Side-chain changes in an antibody Fv designed against a cyanobacterial WGR domain-containing protein

Target sequence: MGRIAYQFKLWKSAEWRRGERVYWCEVKQDLFGSWVVLRHWRGVKSGKWGMKETVCESYADAETLFEVVAKRREKRNYVRVEG

Starting Fv: VH: QVQLPESGPRLVKPSETLSLTCSVSGESIQKLSLAWTWIRQHPGKGLEWIGNIFGTGSTIYSPSLKTRLTISIDTSKNQFYLRLNSATAADTAVYYCARAIGFYSGGIPQAYVMDVWGQGTTVTVSS VL: DIVMTQSPLSLPVTPGEPASISCRSSQSLRLNEVNNSLDWYLQKPGQSPQLLIYLASNRASGVPDRFSGSGSGTYFTLKISRVEAEDVGVYYCMQSLHDLYTFGQGTKVEIK

The two are predicted to dock like this:
């Protein structure tokens, strides 16, 4: 039986808002221990939401994608409120 | 760090509604990757799962309580709630709230793990 | 519902000696080749439960290495290699397969 090292201290997330829209991006490990970038979003009034998981080859790749997402949120006039 | 204090009336009369609040700090309850959980423990007994609510507002309830149970969320206050209608003495218990971390495969949560628990609040249902 | 059965229900221990608690499920808890949706919680006297072991074999943060979990499918074991006085309390296994959680009855560990 194998074990997976979950490095919780490296997990991170951030939250952005634009009006009634909320967007999250998380760097974490999936069930297999692979580094993933989990993105999810919601319209608070509409209740519509979505989620996208991207499996990355490394923590460094996940962190790079996280920063790309962060810059894209800023370009789309989202304000970072947490993370 | 994440903290989950429970609050609400400690004494509830039979037939009335048992209502509790879990106030979440250090984490957004809107995160779709998490679940928020109520658990109870009757005097001298083991743990009983009550139900989950997700950031979406979706809920899953214990079948034994489903007909009387409502779990809800207030994202503006970062709180989630337990309402149990038609309380009886059998609902006397310590009530805990907890955060559940999801473990994913293919973008779908496969397991949830309760890694942070509140301190618990005792509710007595008595005349 | 998935029924979780623990054995023993009461486990008197002598400090310094090993202890073992088993948990059986009425259905397989296997998620993949490695992971099972089975967790262990410890409730120390007067405290709320705390996570000890998750996904059958992973120690939660801050849990001493004398605790280990093993098993797969329908049979799981929690072991304490050398019991300490602070390890007293009630141990629960729990399954979260398909988001309907059930706990075992609990195993009360106490000093002889």
């Amino acid at each position: 039986m194998g074990r997976i090292a979950y490095q919780f201290k490296l997990w991170k997330s951030a939250e952005w808002r634009r009006g009634e829209r909320v967007y999250w991006c998380e760097v974490k490990q999936d069930l297999f221990g692979s580094w993933v970038v989990l993105r999810h979003w919601r319209g608070v009034k509409s209740g519509k939401w979505g989620m996208k998981e991207t499996v990355c080859e490394s923590y460094a790749d996940a962190e790079t994608l996280f920063e790309v997402v962060a810059k894209r949120r800023e370009k789309r006039n989202y304000v970072r409120v947490e993370g | 760090q994440v903290q989950l204090p429970e609050s609400g009336p400690r004494l509830v009369k039979p037939s009335e509604t048992l209502s509790l609040t879990c106030s979440v700090s250090g984490e957004s309850i809107q995160k779709l990757s998490l679940a928020w959980t109520w658990i109870r423990q009757h005097p001298g007994k083991g743990l009983e799962w009550i139900g989950n609510i997700f950031g979406t507002g979706s809920t899953i309830y214990s079948p034994s309580l489903k007909t009387r149970l409502t779990i809800s969320i207030d994202t503006s206050k970062n709180q989630f709630y337990l309402r149990l209608n038609s309380a009886t003495a059998a609902d006397t218990a310590v009530y805990y709230c907890a955060r559940a971390i999801g473990f994913y495969s293919g973008g779908i949560p496969q397991a949830y793990v309760m890694d942070v628990w509140g301190q618990g609040t005792t509710v007595t249902v008595s005349s | 519902d998935i029924v979780m059965t623990q054995s023993p229900l009461s486990l008197p221990v002598t400090p310094g000696e090993p202890a073992s608690i088993s948990c059986r499920s009425s259905q397989s808890l296997r998620l993949n080749e490695v992971n099972n949706s089975l967790d262990w919680y410890l409730q120390k006297p007067g405290q709320s439960p705390q996570l000890l072991i998750y996904l059958a074999s992973n120690r939660a943060s801050g849990v001493p290495d004398r605790f280990s979990g093993s098993g797969s499918g329908t049979y799981f074991t929690l072991k304490i290699s050398r019991v300490e006085a602070e390890d007293v309390g009630v141990y629960y296994c729990m399954q979260s397969l398909h988001d309907l959680y059930t706990f075992g009855q609990g195993t009360k560990v106490e000093i002889k």

Numbering runs sequentially along each chain. In the starting model, the heavy chain lies against target strands bearing W24, E26, H40 and R42, and its CDR-H3 reaches target W11, L31 and F32. The light chain meets the target's N-terminal stretch, including R3, Y6 and F8, and also target L31 and F32. All structures and binding outcomes are computed, and none has been measured.

Round 1 combines heavy-chain Q30E+S105G with light-chain V34R+R59E. Heavy-chain Q30 rests on target W24 and S105 on target L31 and F32, while light-chain V34 contacts target G2 and I4, and R59 lies near target R3. The variant's predicted binding outperforms the start, making it the running best. Heavy-chain E30 forms salt bridges with target R17 and R42, despite nearby target E15, and light-chain E59 replaces a like-charge pairing with a salt bridge to target R3. The other new residues only graze target F32. Charge matching plausibly helps, but no change is isolated.

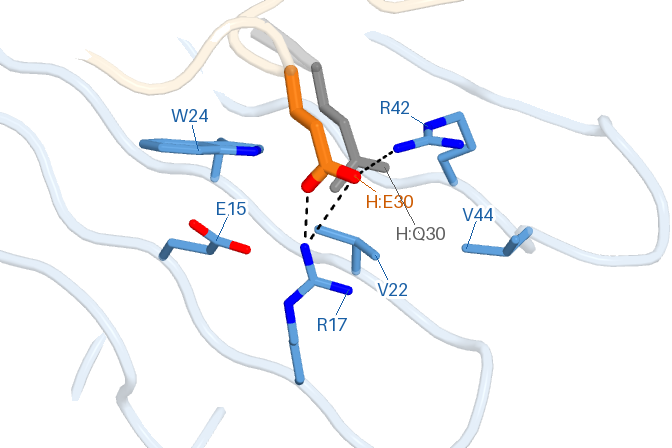
Heavy-chain Q30E near target E15, R17, W24 and R42, with the old side chain gray, the new one orange and target residues blue. Throughout, dashed lines are the polar contacts of just the one model drawn; the text follows the consensus of the predictions, so the two can differ.

Round 2 combines heavy-chain T56N with light-chain R30Q+S57D. Heavy-chain T56 contacts target W49, light-chain R30 has no lasting contact, and light-chain S57 brushes target R3. The modelled interaction is strengthened, and all three changes are kept. Light-chain D57 lies against target R3 and hydrogen-bonds to it through its own backbone, while heavy-chain N56 largely leaves target W49. Added negative charge near the arginine may help, though the credit cannot be divided.

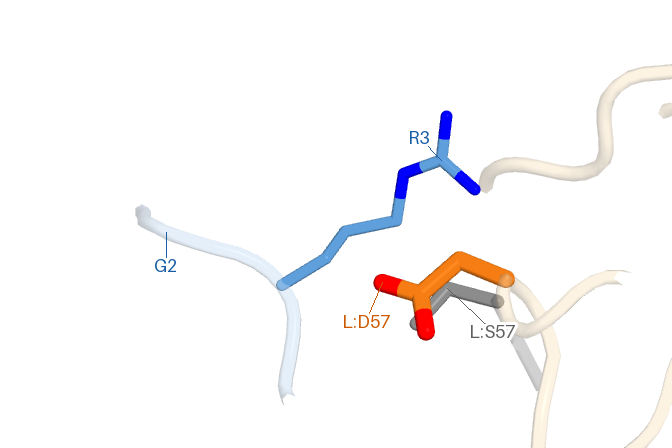
Light-chain S57D beside target G2 and R3.

Round 3 tests light-chain N35M, where the asparagine contacts target L31 and hydrogen-bonds to its backbone. In silico this looks like a downgrade, and it is dropped. Methionine keeps the contact and reaches target I4, but loses the hydrogen bond, which probably matters more than the extra nonpolar surface.

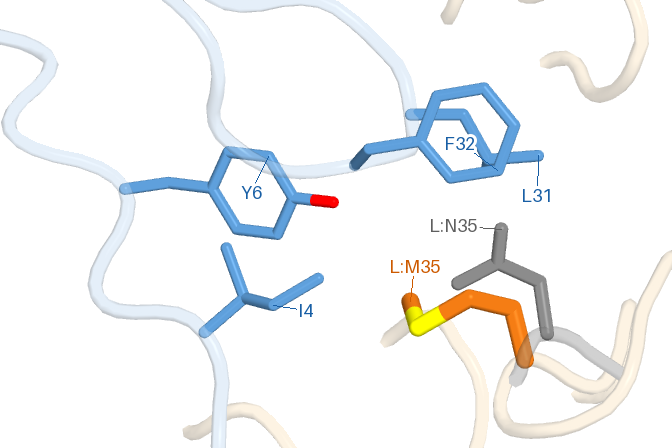
Light-chain N35M among target I4, Y6, L31 and F32.

Round 4 combines heavy-chain I101P with light-chain D57S+E59R. The isoleucine rests on target W11, and both acidic residues engage target R3. Relative to the running best, the set greatly weakens the predicted association and is discarded. Proline makes no lasting contact, and the bonds to target R3 disappear. Either loss could be responsible, as could a proline-imposed shift in CDR-H3.

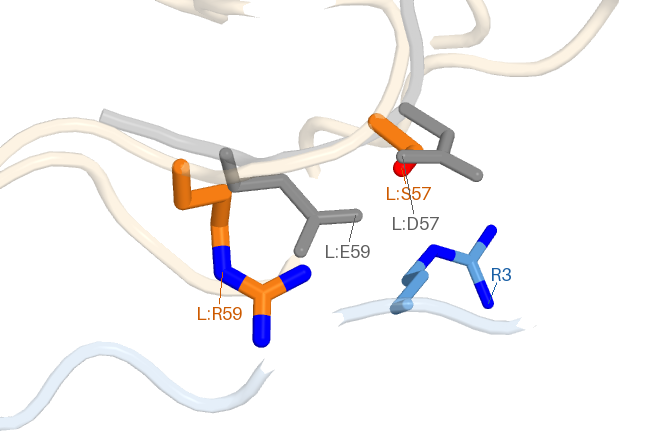
Light-chain D57S+E59R with target R3.

Round 5 tests heavy-chain L32Q, where leucine lies against target H40 and W49. The variant's computed binding outperforms the running best, which it replaces. Glutamine keeps the same partners, while heavy-chain I101 gains contact with target F8 and light-chain R34 with target F32. The local contacts do not explain the gain, although an amide may suit the polar ring nitrogens of histidine and tryptophan.

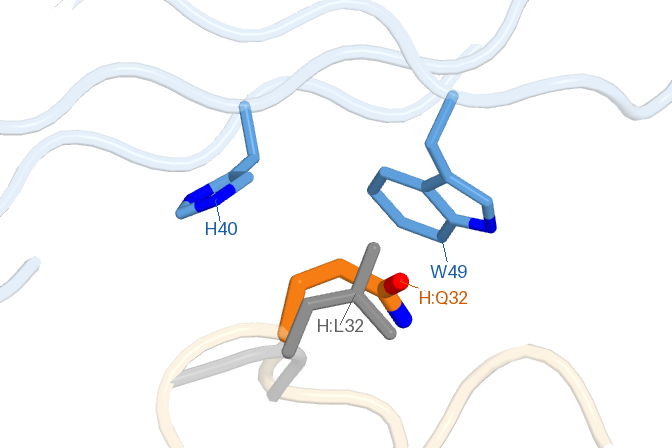
Heavy-chain L32Q against target H40 and W49.

Round 6 combines heavy-chain S33H+G106V with light-chain E59G. The serine hydrogen-bonds to target E26, the glycine skims target E53, and the glutamate pairs with target R3. The predicted interaction is greatly weakened, and the set is dropped. The complex cannot be modelled reliably, so new contacts are unknown. Crowding at two small heavy-chain positions and loss of the salt bridge are both possible causes.

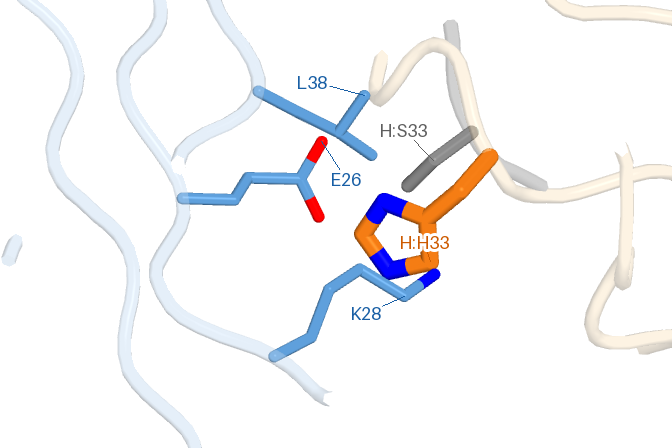
Heavy-chain S33H, laid onto the earlier design's pose, with target E26, K28 and L38.

Round 7 tests heavy-chain K31R. The lysine hydrogen-bonds to target S13 and lies along target W24 and E26. Computationally the change looks like a downgrade, so lysine stays. Arginine retains these contacts and even adds a salt bridge to target E26, while light-chain R34 loses target F32. The contacts offer no clear explanation, and an extra salt bridge evidently does not guarantee a better prediction.

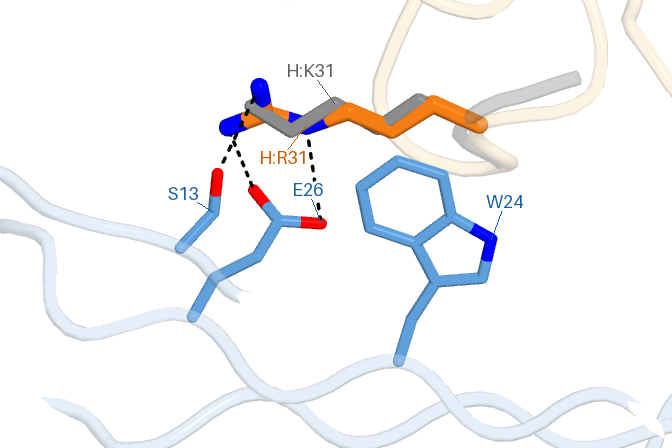
Heavy-chain K31R with target S13, W24 and E26.

Round 8 combines heavy-chain E30M+Q32W with light-chain R34F+E59Y. The glutamates pair with target R17, R42 and R3, the glutamine contacts target H40 and W49, and the arginine contacts target I4 and F32 and hydrogen-bonds to the target G2 backbone. The set greatly weakens the modelled association and is rejected. The new side chains find contacts, including methionine with target W24 and tryptophan with target M51, but those salt bridges and that hydrogen bond vanish. Nonpolar bulk appears to be a poor substitute, though no single change can be blamed.

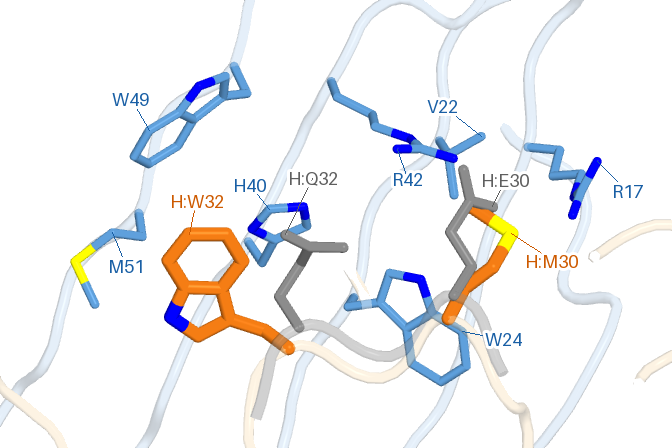
Heavy-chain E30M+Q32W among target R17, W24, H40, R42, W49 and M51.

Round 9 tests heavy-chain N56M, at a residue that only brushes target W49. Predicted binding falls far below the running best, so asparagine stays. Methionine settles against target R42 and W49, while heavy-chain E30 and Q32 both lose target W49 and heavy-chain S28 loses target W24. The longer side chain seems to displace its neighbours from the surface.

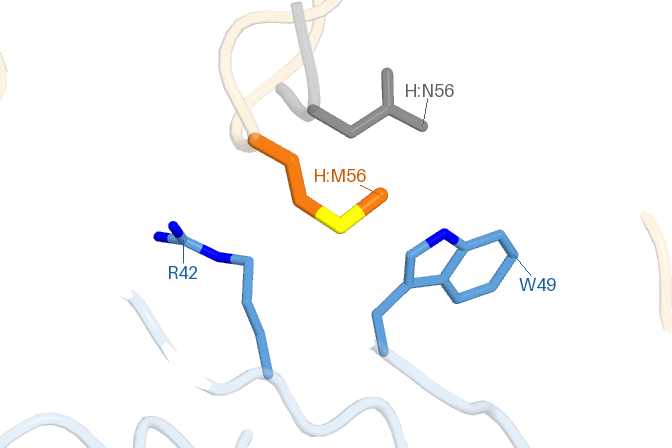
Heavy-chain N56M beside target R42 and W49.

Round 10 tests heavy-chain Q32M, where glutamine contacts target H40 and W49. The computed interaction is weakened, and the change is dropped. Methionine touches the same residues, although heavy-chain N56 takes over from E30 at target W49. Since leucine also trails glutamine here, the position probably prefers a polar side chain.

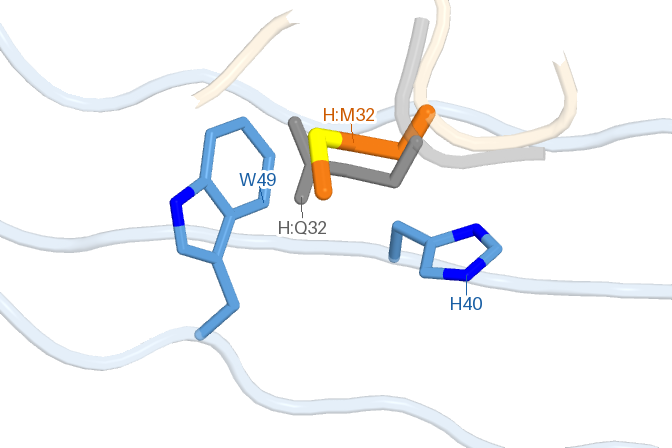
Heavy-chain Q32M against target H40 and W49.

Round 11 tests light-chain L55V, where leucine now contacts target L31. In silico this looks like a step down, and leucine is retained. Valine keeps that contact, but heavy-chain I101 loses target F8 and light-chain R34 loses target F32. The shorter, branched residue may support the surrounding packing less well.

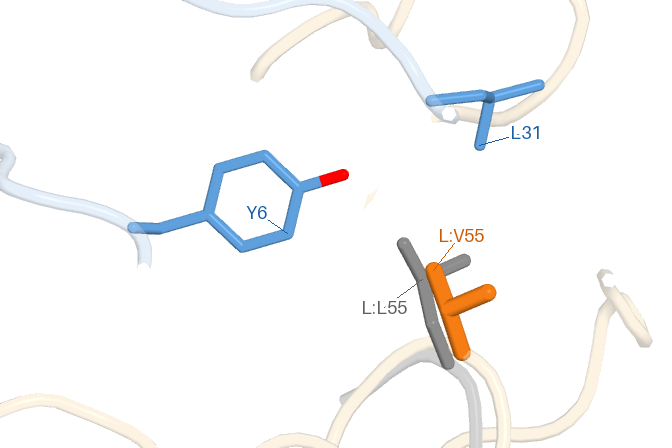
Light-chain L55V near target Y6 and L31.

Round 12 tests heavy-chain Y104D. The tyrosine lies on target L38 and forms a backbone-to-backbone hydrogen bond with target L31. The change greatly weakens the predicted association and is discarded. No dependable binding arrangement emerges for the variant. Aspartate probably cannot replace the ring's cover of target L38, and its charge may be unwelcome near target E53.

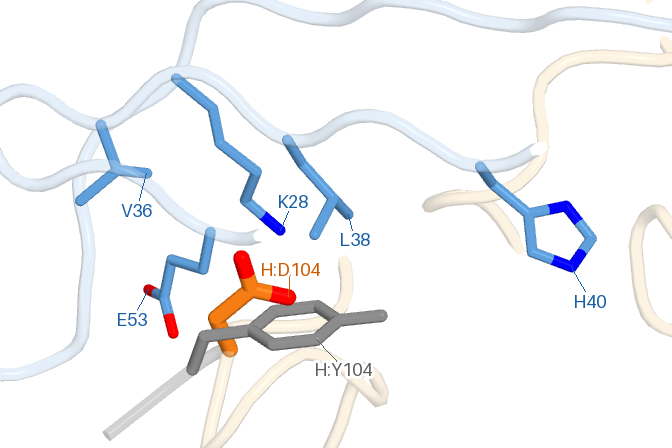
Heavy-chain Y104D with target K28, V36, L38, H40 and E53.

Round 13 tests heavy-chain S33F, removing the serine that hydrogen-bonds to target E26. Modelled binding greatly underperforms the running best, so serine stays. Phenylalanine contacts target W11, K12 and E26 and bonds to the last through its own backbone, but heavy-chain S28 and K31 lose target W24, and E30 loses target W49. The ring probably pushes CDR-H1 out of place, a reading that also fits the histidine in round 6.

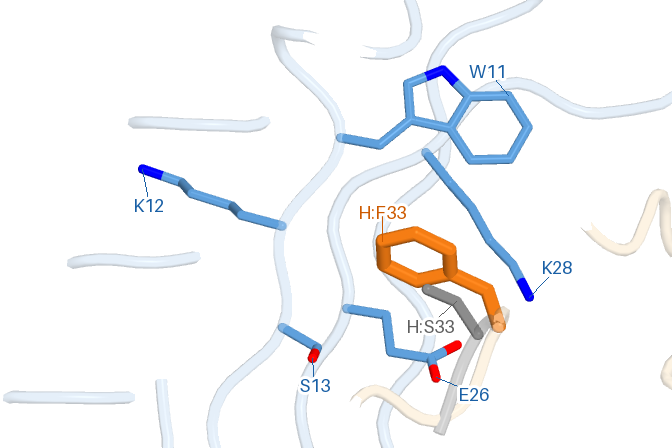
Heavy-chain S33F, with the old binder laid onto the new pose, near target W11, K12 and E26.

Round 14 tests light-chain R34H. The arginine spans target I4 and F32 and hydrogen-bonds to the target G2 backbone. The predicted interaction is weakened, and the change is not kept. Histidine contacts only target M1. Like phenylalanine in round 8, it seems to lack the reach and flexibility to bridge the original partners.

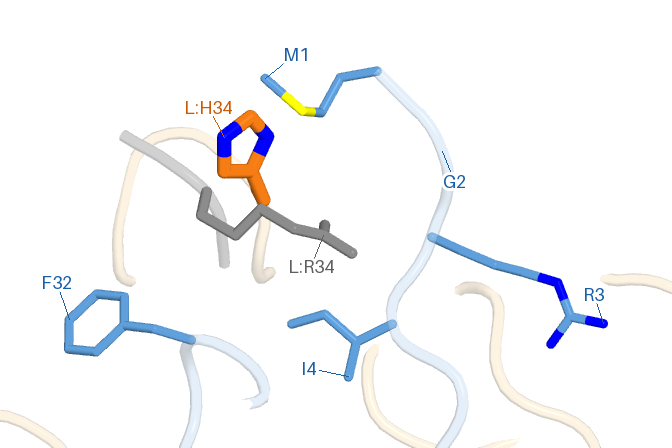
Light-chain R34H with target M1, G2, I4 and F32.

Round 15 tests light-chain N32D, where asparagine rests on target F32. By computation this looks like a downgrade, and asparagine remains. Aspartate only grazes target L31 and F32, and light-chain R34 also loses target F32. A carboxylate probably resists giving up its water beside this hydrophobic patch.

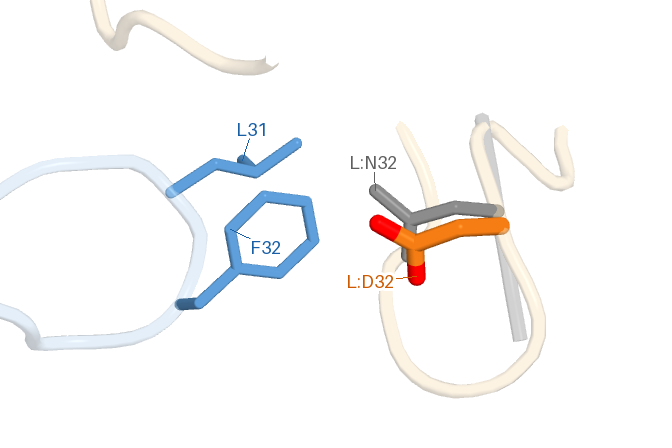
Light-chain N32D beside target L31 and F32.

Round 16 tests light-chain Y54F, at a framework tyrosine that contacts target Y6 and F8. The change strengthens the predicted association and is carried forward. Phenylalanine keeps both partners, while heavy-chain I101 moves from target F8 to W11 and light-chain L55 loses target L31. The hydroxyl has no evident hydrogen-bond partner on the target, so removing it may ease burial in this aromatic cluster.

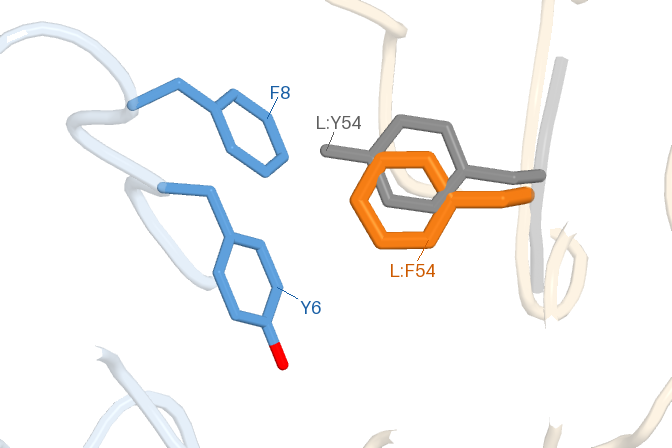
Light-chain Y54F against target Y6 and F8.

The best design overall carries heavy-chain Q30E+L32Q+T56N+S105G and light-chain R30Q+V34R+Y54F+S57D+R59E. It is predicted to bind far better than the start, with a confidently modelled interface.

Final Fv: VH: QVQLPESGPRLVKPSETLSLTCSVSGESIEKQSLAWTWIRQHPGKGLEWIGNIFGNGSTIYSPSLKTRLTISIDTSKNQFYLRLNSATAADTAVYYCARAIGFYGGGIPQAYVMDVWGQGTTVTVSS VL: DIVMTQSPLSLPVTPGEPASISCRSSQSLQLNERNNSLDWYLQKPGQSPQLLIFLADNEASGVPDRFSGSGSGTYFTLKISRVEAEDVGVYYCMQSLHDLYTFGQGTKVEIK

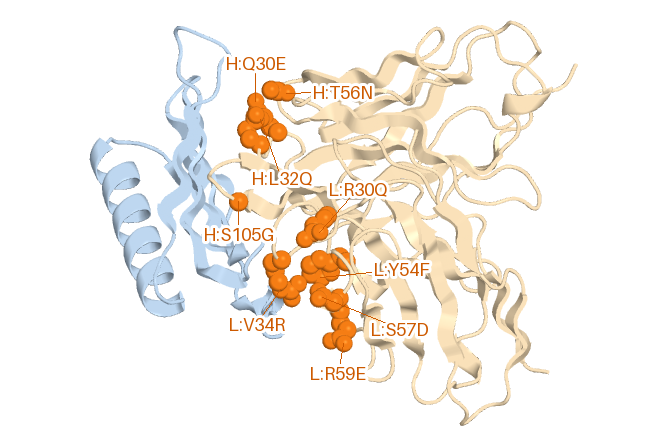
The final complex, with the target pale blue, the binder pale orange and side chains that differ from the start as orange spheres.

The predictions favor polar residues along the target's strands: heavy-chain E30 facing target R17 and R42, lysine at heavy-chain 31, glutamine at 32, a small serine at 33 for target E26, and a compact residue at 56. The target's hydrophobic surface, comprising Y6, F8, W11, L31 and L38, is covered by heavy-chain I101, F103 and Y104 and light-chain F54, while CDR-H3 backbone bonds hold target K28, L31 and E53. Around target L31 and F32, the models prefer neutral amides at light-chain 32 and 35, a long arginine at 34 and leucine at 55. Acidic residues near target R3 and the heavy-chain E30 pairing are supported only by combined changes, and the R3 contacts do not persist in the final model. The predictions disfavor bulk at heavy-chain 33 and 56, aspartate against the hydrophobic patches, and trading hydrogen bonds or salt bridges for nonpolar contact.